# Side-chain swaps in a minibinder for a Streptomyces kinase

The target was a Streptomyces serine/threonine-protein kinase, possibly a single domain of it: MLTEGENARLIAGRYRLDSRLGRGGMGVVWRTTDQLLGRRVAVKEMVLDPALSLDEARLQRERTLREARAAAQVKHPHIIVVHDVVEDGERPYIVMELVEGGSLADRPARTGPVDPAEAAGIGIALLGALRTAHAAGVLHRDLKPANVLLEAPGGRAVLTDFGIAQVSGATTLTATGTPRSP

The starting design was a 92-residue minibinder: MSESEYYLVEVAFFMVPLADPSFSYDPGDDSYAEDQARIRNNPSFREALALYNRLLAQGLDEEEIARRLARPFIRAMEELEEEERRRRRRRR

Computed backbone of the complex, before any changes:
């Protein structure tokens, strides 16, 4: 069955988008074949707000790329590995490890509530990941279950989706990540 | 509230709905503010936050902190689940 709206697109002459893994407010994630290395990866296609002027769109793209490159420098067991950041037709794409166990957002519906011991373990792992990212200057603005992937049942929890915000109408966040004050 | 407390509270808002889907992490849900308040004010969660800050100040590594935080967080989540069970019975 065809995935919605996609024939096999080739990004940057290398990454074939095979099927949609998921959709967030900031973009679409694709199950993808890296044709150069012959392996499966995930690619996040960044969606820019069409209401932006050309200058605003350029600035958002540059900020998005900078944040993605900074995130690629962070190494932690519970942070997704970023393999590459590429552009195709002025649209940024983030190439990252493929994690096929789904997100925590889907977990309660699929398997019922997560045992408190597992939930606590996931939470503590994410605290370590957040601290490591923030020490490297990478802010994760919106922690939610959709941004945490599981490798397998009972496996490694993986924080994803770093710092890509809508520019139009988006609030410039403080270092605390709240949209309040100044 | 310190910045470190803010991050711990954010993680707590994340963990509790995983164990008990009657809690919401979605700001668009009518119950969101009340759910956050119940989690934030839970005594075991406040104790876990205090412990976390003490362990950080002692310079313990990430694995040791994780081992020591596990039971307090589990206790907090179990208390919130039991409280929710009682609220459901009383509400009806």
């Amino acid at each position: 069955m065809l995935t919605e709206g996609e024939n096999a697109r080739l990004i940057a002459g290398r990454y074939r988008l095979d099927s949609r893994l998921g959709r967030g407010g900031m973009g679409v994630v694709w199950r993808t074949t890296d044709q150069l290395l012959g392996r499966r990866v995930a690619v996040k296609e960044m969606v820019l707000d069409p209401a932006l002027s050309l200058d605003e769109a350029r600035l958002q793209r540059e900020r998005t790329l900078r944040e993605a490159r900074a995130a690629a420098q962070v190494k932690h067991p519970h942070i997704i590995v970023v393999h590459d950041v590429v552009e195709d037709g002025e649209r940024p794409y983030i190439v990252m490890e493929l994690v096929e166990g789904g997100s925590l957002a889907d977990r309660p519906a699929r398997t019922g509530p997560v045992d408190p011991a597992e939930a606590a373990g996931i939470g503590i792992a994410l605290l370590g990941a957040l601290r490591t990212a923030h020490a490297a200057g990478v802010l994760h603005r919106d922690l939610k279950p959709a941004n945490v992937l599981l490798e397998a049942p009972g496996g490694r929890a993986v924080l994803t989706d770093f710092g890509i915000a809508q520019v139009s109408g988006a609030t410039t966040l403080t270092a605390t990540g709240t949209p309040r004050s100044p | 509230m310190s910045e470190s407390e803010y991050y711990l509270v954010e993680v707590a808002f994340f963990m509790v709905p995983l164990a008990d889907p009657s809690f919401s992490y979605d700001p668009g849900d009518d119950s969101y503010a009340e759910d956050q308040a119940r989690i934030r004010n839970n005594p075991s969660f406040r104790e876990a936050l205090a412990l976390y800050n003490r362990l950080l100040a002692q310079g313990l590594d990430e694995e040791e902190i994780a081992r020591r935080l596990a039971r307090p967080f589990i206790r907090a989540m179990e208390e919130l689940e039991e409280e929710e069970r009682r609220r459901r019975r009383r509400r009806r």

The site centred on the target helix running from Pro116 to His134, together with Leu104 and the loops bearing His76, Val114 and Leu143 to Pro145. The binder met it mainly with helices 1 and 4. All structures and binding changes here were computed, and none was measured in the lab. Each design was made from the best one so far, the parent, and compared with it.

## 1. p.Ala19Tyr

We begin in binder helix 1, where Ala19 rested against target Pro116. With tyrosine there, predicted binding was weaker, and the parent stayed. The ring still lay on Pro116 and found no new partner, so its extra bulk may have fitted poorly.

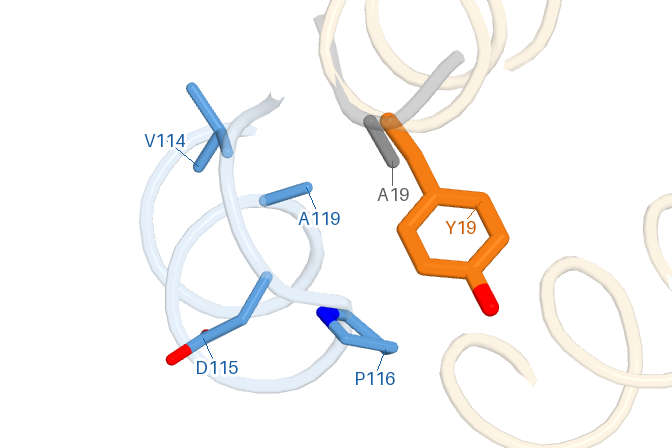
The p.Ala19Tyr swap near target Val114, Pro116 and Ala119, with the old side chain gray, the new one orange and target residues blue. Only one of the repeated predictions is pictured each time, with dashes for its possible hydrogen bonds; only those that persist from model to model count as bonds in the text.

## 2. p.Phe73Ser

Over in binder helix 4, Phe73 covered target Ala120 and Ile124. Serine was expected to reduce affinity and was dropped. It only grazed those residues, the binder shifted, and its Phe14 left target Leu104. A small polar side chain probably could not cover this nonpolar patch.

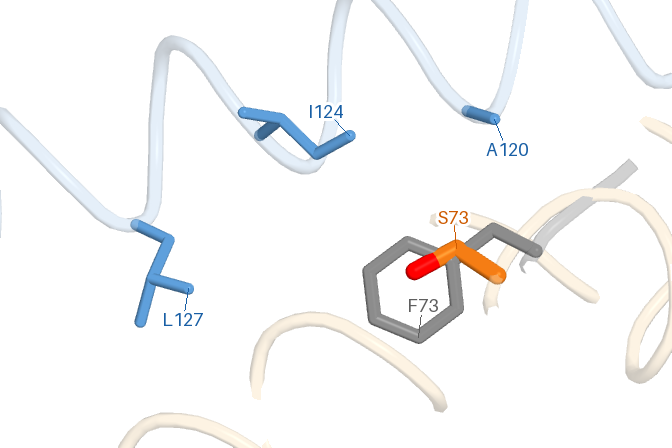
The p.Phe73Ser swap beside target Ala120, Ile124 and Leu127.

## 3. p.Tyr6Asp + p.Met15Gln + p.Pro27Asp

Of these binder residues, only Met15 in helix 1 had steady contacts, with target Ala119, Ala120 and Gly123; Tyr6 lay earlier in that helix and Pro27 in a loop. The predicted effect was strongly negative, and the parent stayed. The binder could no longer be placed reliably, so there were no new contacts to read, and no single swap could be blamed.

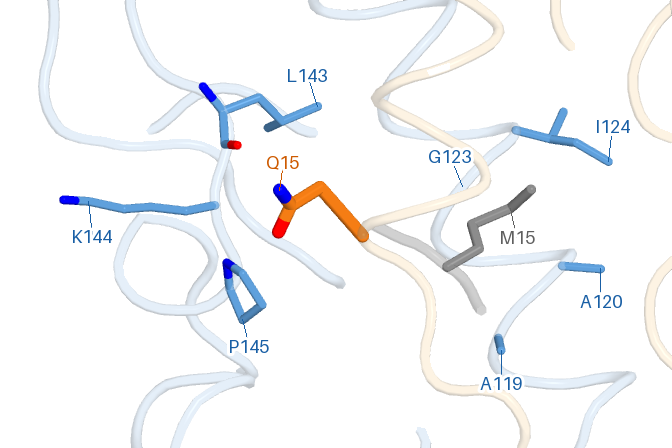
The p.Met15Gln swap, laid onto the parent's pose, near target Ala119, Ala120 and Gly123.

## 4. p.Met77Lys

Binder Met77, in helix 4, lay across target Pro116, Ala119 and Ala120. Lysine was predicted to impair binding severely and was discarded. No dependable arrangement of the complex emerged. Both side chains are long and flexible, but lysine ends in a charge, which these nonpolar neighbours presumably could not accommodate.

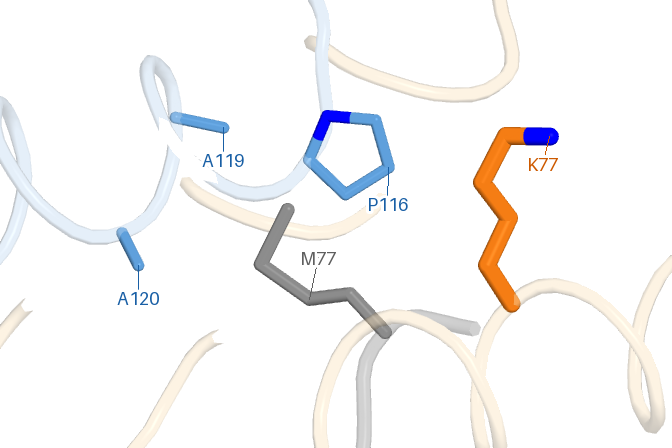
The p.Met77Lys swap facing target Pro116, Ala119 and Ala120.

## 5. p.Pro17Gln

Binder Pro17 sat within helix 1 without a lasting target contact. Glutamine made predicted binding stronger, giving us a new parent.

Gln17 reached target Pro145, while binder Phe14 gained target Ile122 and Gly123, and binder Leu18 gained target Ala119. Some contacts went, including the backbone hydrogen bond from Leu18 to target Val114. Proline lacks the amide hydrogen a regular helix needs, so replacing it may have let helix 1 settle better.

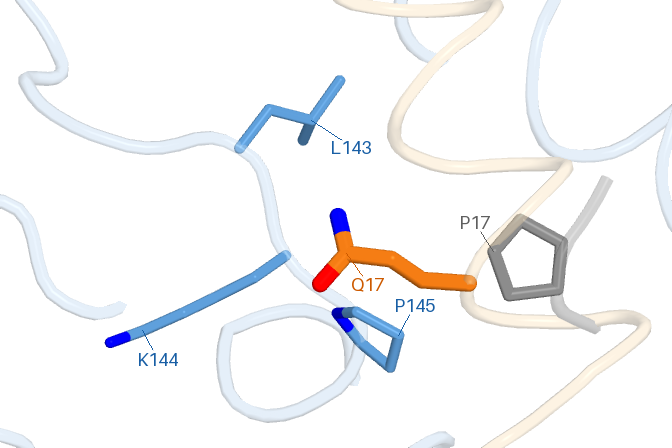
The p.Pro17Gln swap near target Leu143, Lys144 and Pro145.

## 6. p.Glu10Gln

Binder Glu10, also in helix 1, just brushed target Leu143. The predicted effect of glutamine was negative, so the parent stood. The light touch remained; binder Phe14 lost target Gly123, although the Leu18 backbone bond returned. The contacts offered no clear explanation, but the lost negative charge may have mattered.

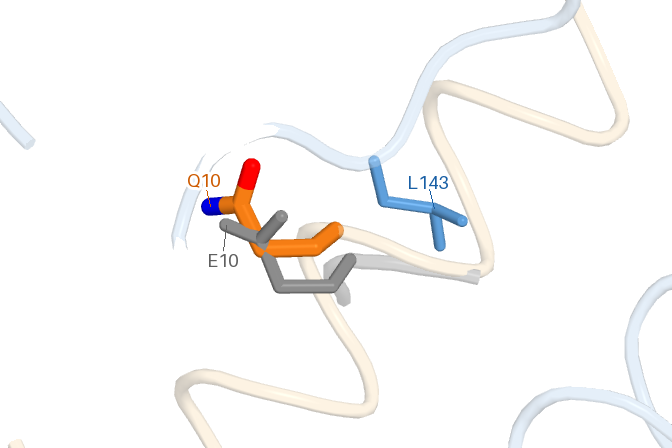
The p.Glu10Gln swap beside target Leu143.

## 7. p.Pro27Asp

Next came a swap from design 3, now alone, at binder Pro27, a loop residue with no steady partner on the target. It was expected to reduce affinity and was not kept. Asp27 made no steady contact either, so the interface did not explain the result. Perhaps proline's rigidity helped shape the loop.

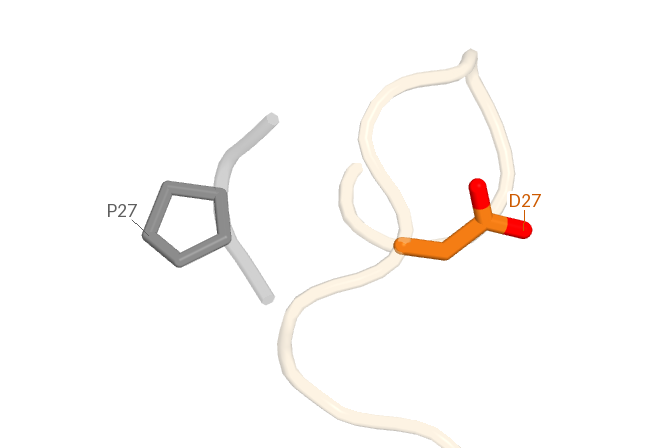
The p.Pro27Asp swap, with the old binder laid onto the new pose and no target residue close enough to draw.

## 8. p.Val11Thr + p.Tyr52Asn + p.Phe73Leu

In the parent, binder Val11 in helix 1 touched target Gly123 and Leu127. Binder Tyr52 in helix 3 leaned on Leu127 and hydrogen-bonded to target Arg131, and binder Phe73 covered target Ile124. Predicted binding was essentially unchanged, and the parent was retained.

Thr11 kept Gly123, Asn52 kept the bond to Arg131, and Leu73 skimmed Ile124. Binder Glu62 lost its hydrogen bond to target His76, but binder Met77 gained target Pro116 and the Leu18 backbone bond formed. Gains and losses may have cancelled.

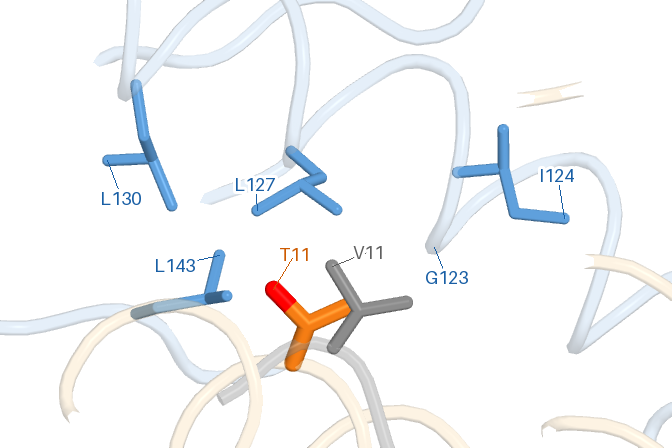
The p.Val11Thr swap near target Gly123, Ile124 and Leu127.

## 9. p.Leu8Phe + p.Leu18Arg + p.Leu69Gln

In binder helix 1, Leu8 touched target Leu127, and Leu18 nestled among target Leu104, Val114, Ala119 and Pro145. In helix 4, Leu69 lightly met target Ile124 and Leu127. Together the swaps were predicted to impair binding greatly, and all were dropped.

Phe8 kept Leu127 and Gln69 lay on Ile124, but Arg18 only glanced off target Pro113 and Val114. A charge displaced from a hydrophobic pocket was the likeliest cause, though it was not tested alone.

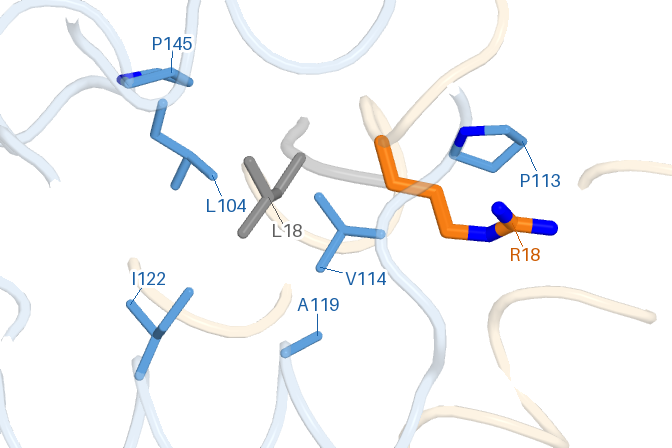
The p.Leu18Arg swap among target Leu104, Pro113, Val114, Ala119 and Pro145.

## 10. p.Met15Ala

We return to binder Met15, which spanned target Ala119, Ala120 and Gly123. Alanine was expected to enhance affinity, and this design became the parent.

Ala15 touched only Ala119, yet binder Phe73 and Met77 both gained target Ala120, while binder Tyr52 lost its bond to target Arg131. Trimming the side chain probably made room for helix 4 to close in.

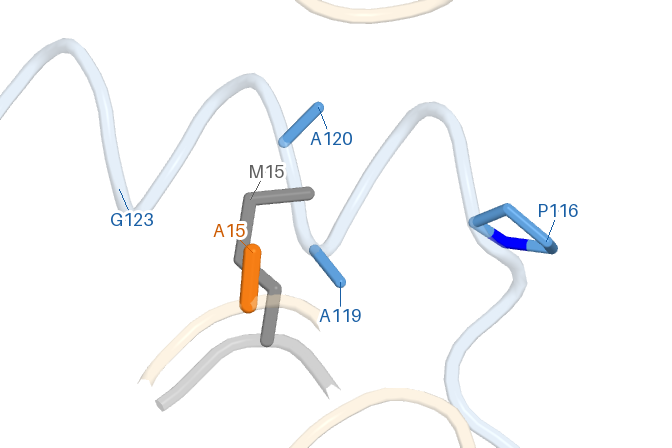
The p.Met15Ala swap opposite target Ala119, Ala120 and Gly123.

## 11. p.Tyr7Leu + p.Asp20Tyr + p.Ile74Val

Binder Tyr7 in helix 1 lay against target Leu130, Arg131 and His134. Binder Asp20, in the following loop, had no regular contact, and Ile74 in helix 4 met target Ala117 and Ala120. The predicted effect was positive, and all three swaps were carried forward.

Leu7 kept Leu130 and Arg131, Tyr20 settled on target Pro116, and Val74 made only faint contact. Binder Val11 gained target Leu126 and the Leu18 backbone bond returned, although Gln17 left target Pro145. Aromatic rings stack well on proline, which made Tyr20 a plausible contributor, but the credit belonged to the set.

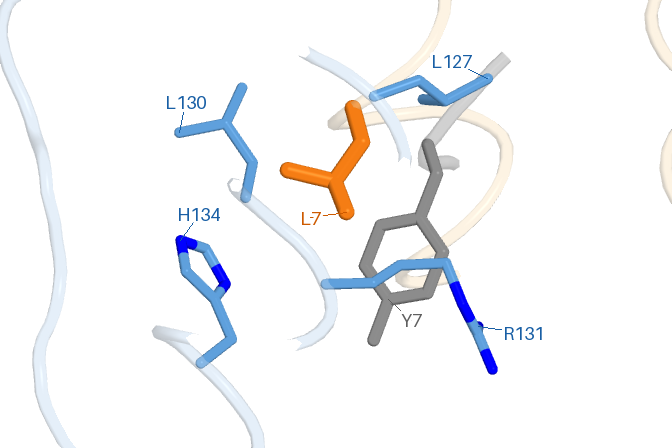
The p.Tyr7Leu swap near target Leu127, Leu130, Arg131 and His134.

## 12. p.Glu10Asp

Binder Glu10 still only skirted target Leu143. With aspartate, the predicted effect was neutral, and the parent stayed. Asp10 made the same faint contact; binder Glu3 gained a hydrogen bond to target His134, and Val11 lost target Leu126. Taken with design 6, this suggested that charge mattered more here than length.

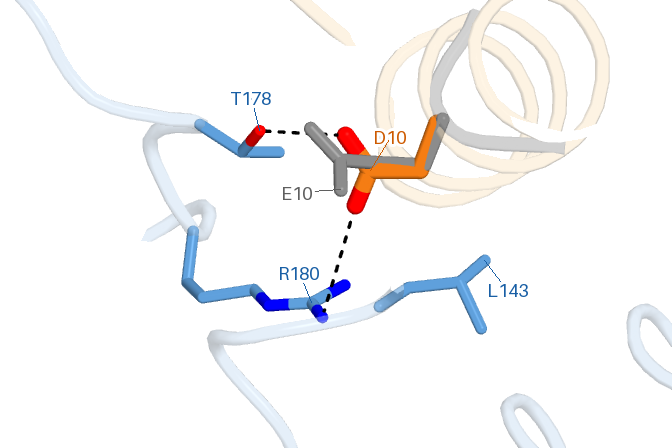
The p.Glu10Asp swap near target Leu143, Thr178 and Arg180.

## 13. p.Ala70Glu

Binder Ala70, in helix 4, was scarcely in contact with target Ile124. Glutamate left expected affinity about the same and was not adopted. It lightly brushed target Ala117 and Ile124. At the rim of the interface, its charge could probably remain in water.

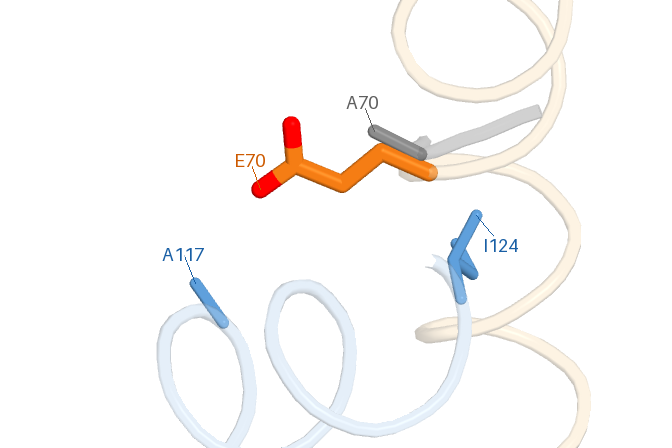
The p.Ala70Glu swap near target Ala117 and Ile124.

## 14. p.Val11Leu

Binder Val11 now fitted against target Gly123, Leu126 and Leu127. Predicted binding was weaker with leucine, so valine stayed. Leu11 missed Leu126, and binder Tyr6 lost target His134. Since valine-sized threonine had been tolerated within design 8, leucine may simply have been too long for this spot.

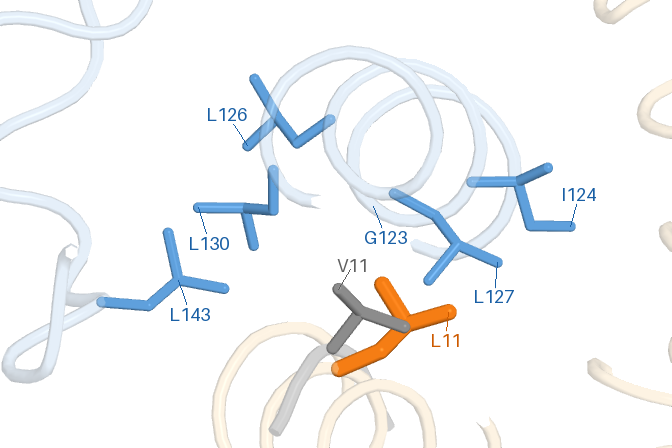
The p.Val11Leu swap against target Gly123, Leu126 and Leu127.

## 15. p.Leu7Glu + p.Ala15Gln + p.Tyr25Glu

Binder Leu7 rested on target Leu130 and Arg131, binder Ala15 touched target Ala119, and Tyr25 in the binder loop had no stable contact. The combination was predicted to impair binding and was set aside.

Glu7 traded its partners for a hydrogen bond to target His134. Gln15 spread over target Ala119, Ala120 and Gly123, bonding to the Ala120 backbone, while Glu25 stayed clear. Binder Val11 lost target Leu126, and Tyr20 lost target Pro116. The new hydrogen bonds apparently did not repay the lost packing, though the swaps could not be separated.

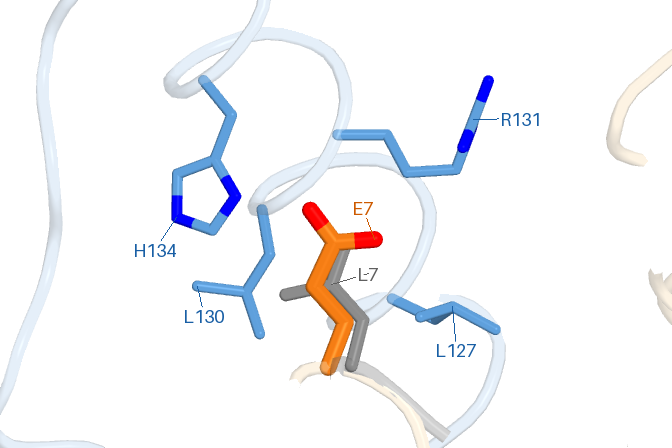
The p.Leu7Glu swap near target Leu130, Arg131 and His134.

## What this target wants from a binder

Design 11 was the best overall, carrying p.Tyr7Leu + p.Met15Ala + p.Pro17Gln + p.Asp20Tyr + p.Ile74Val. Its interface was modelled with confidence, and its predicted binding was far stronger than that of the start.

Its sequence was: MSESEYLLVEVAFFAVQLAYPSFSYDPGDDSYAEDQARIRNNPSFREALALYNRLLAQGLDEEEIARRLARPFVRAMEELEEEERRRRRRRR

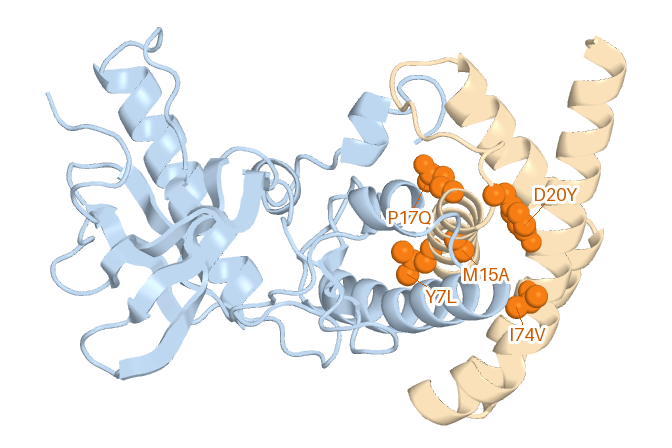
The final complex, with the target pale blue, the binder pale orange and side chains that differ from the start as orange spheres.

The predictions favored a closely fitted, mostly nonpolar face. Binder Phe14, never swapped, reached among target Leu104, Ile122, Leu126, Val148 and the Leu143 to Pro145 loop. Beside it, binder Leu18 filled the pocket by target Val114. From helix 4, the large hydrophobic Phe73 and Met77 covered target Pro116, Ala120 and Ile124, while binder Glu62 hydrogen-bonded to target His76.

Where binder helix 1 ran close to the target, the predictions favored small side chains: valine at 11 and alanine at 15 and 19. They also preferred glutamine to proline at 17, an acid at 10 and proline at loop position 27. Binder Leu7, Tyr20 and Val74 were supported only as a group.

The predictions argued against a charge at binder position 77 and probably 18, a small polar residue at 73, and extra bulk at 11, 15 or 19.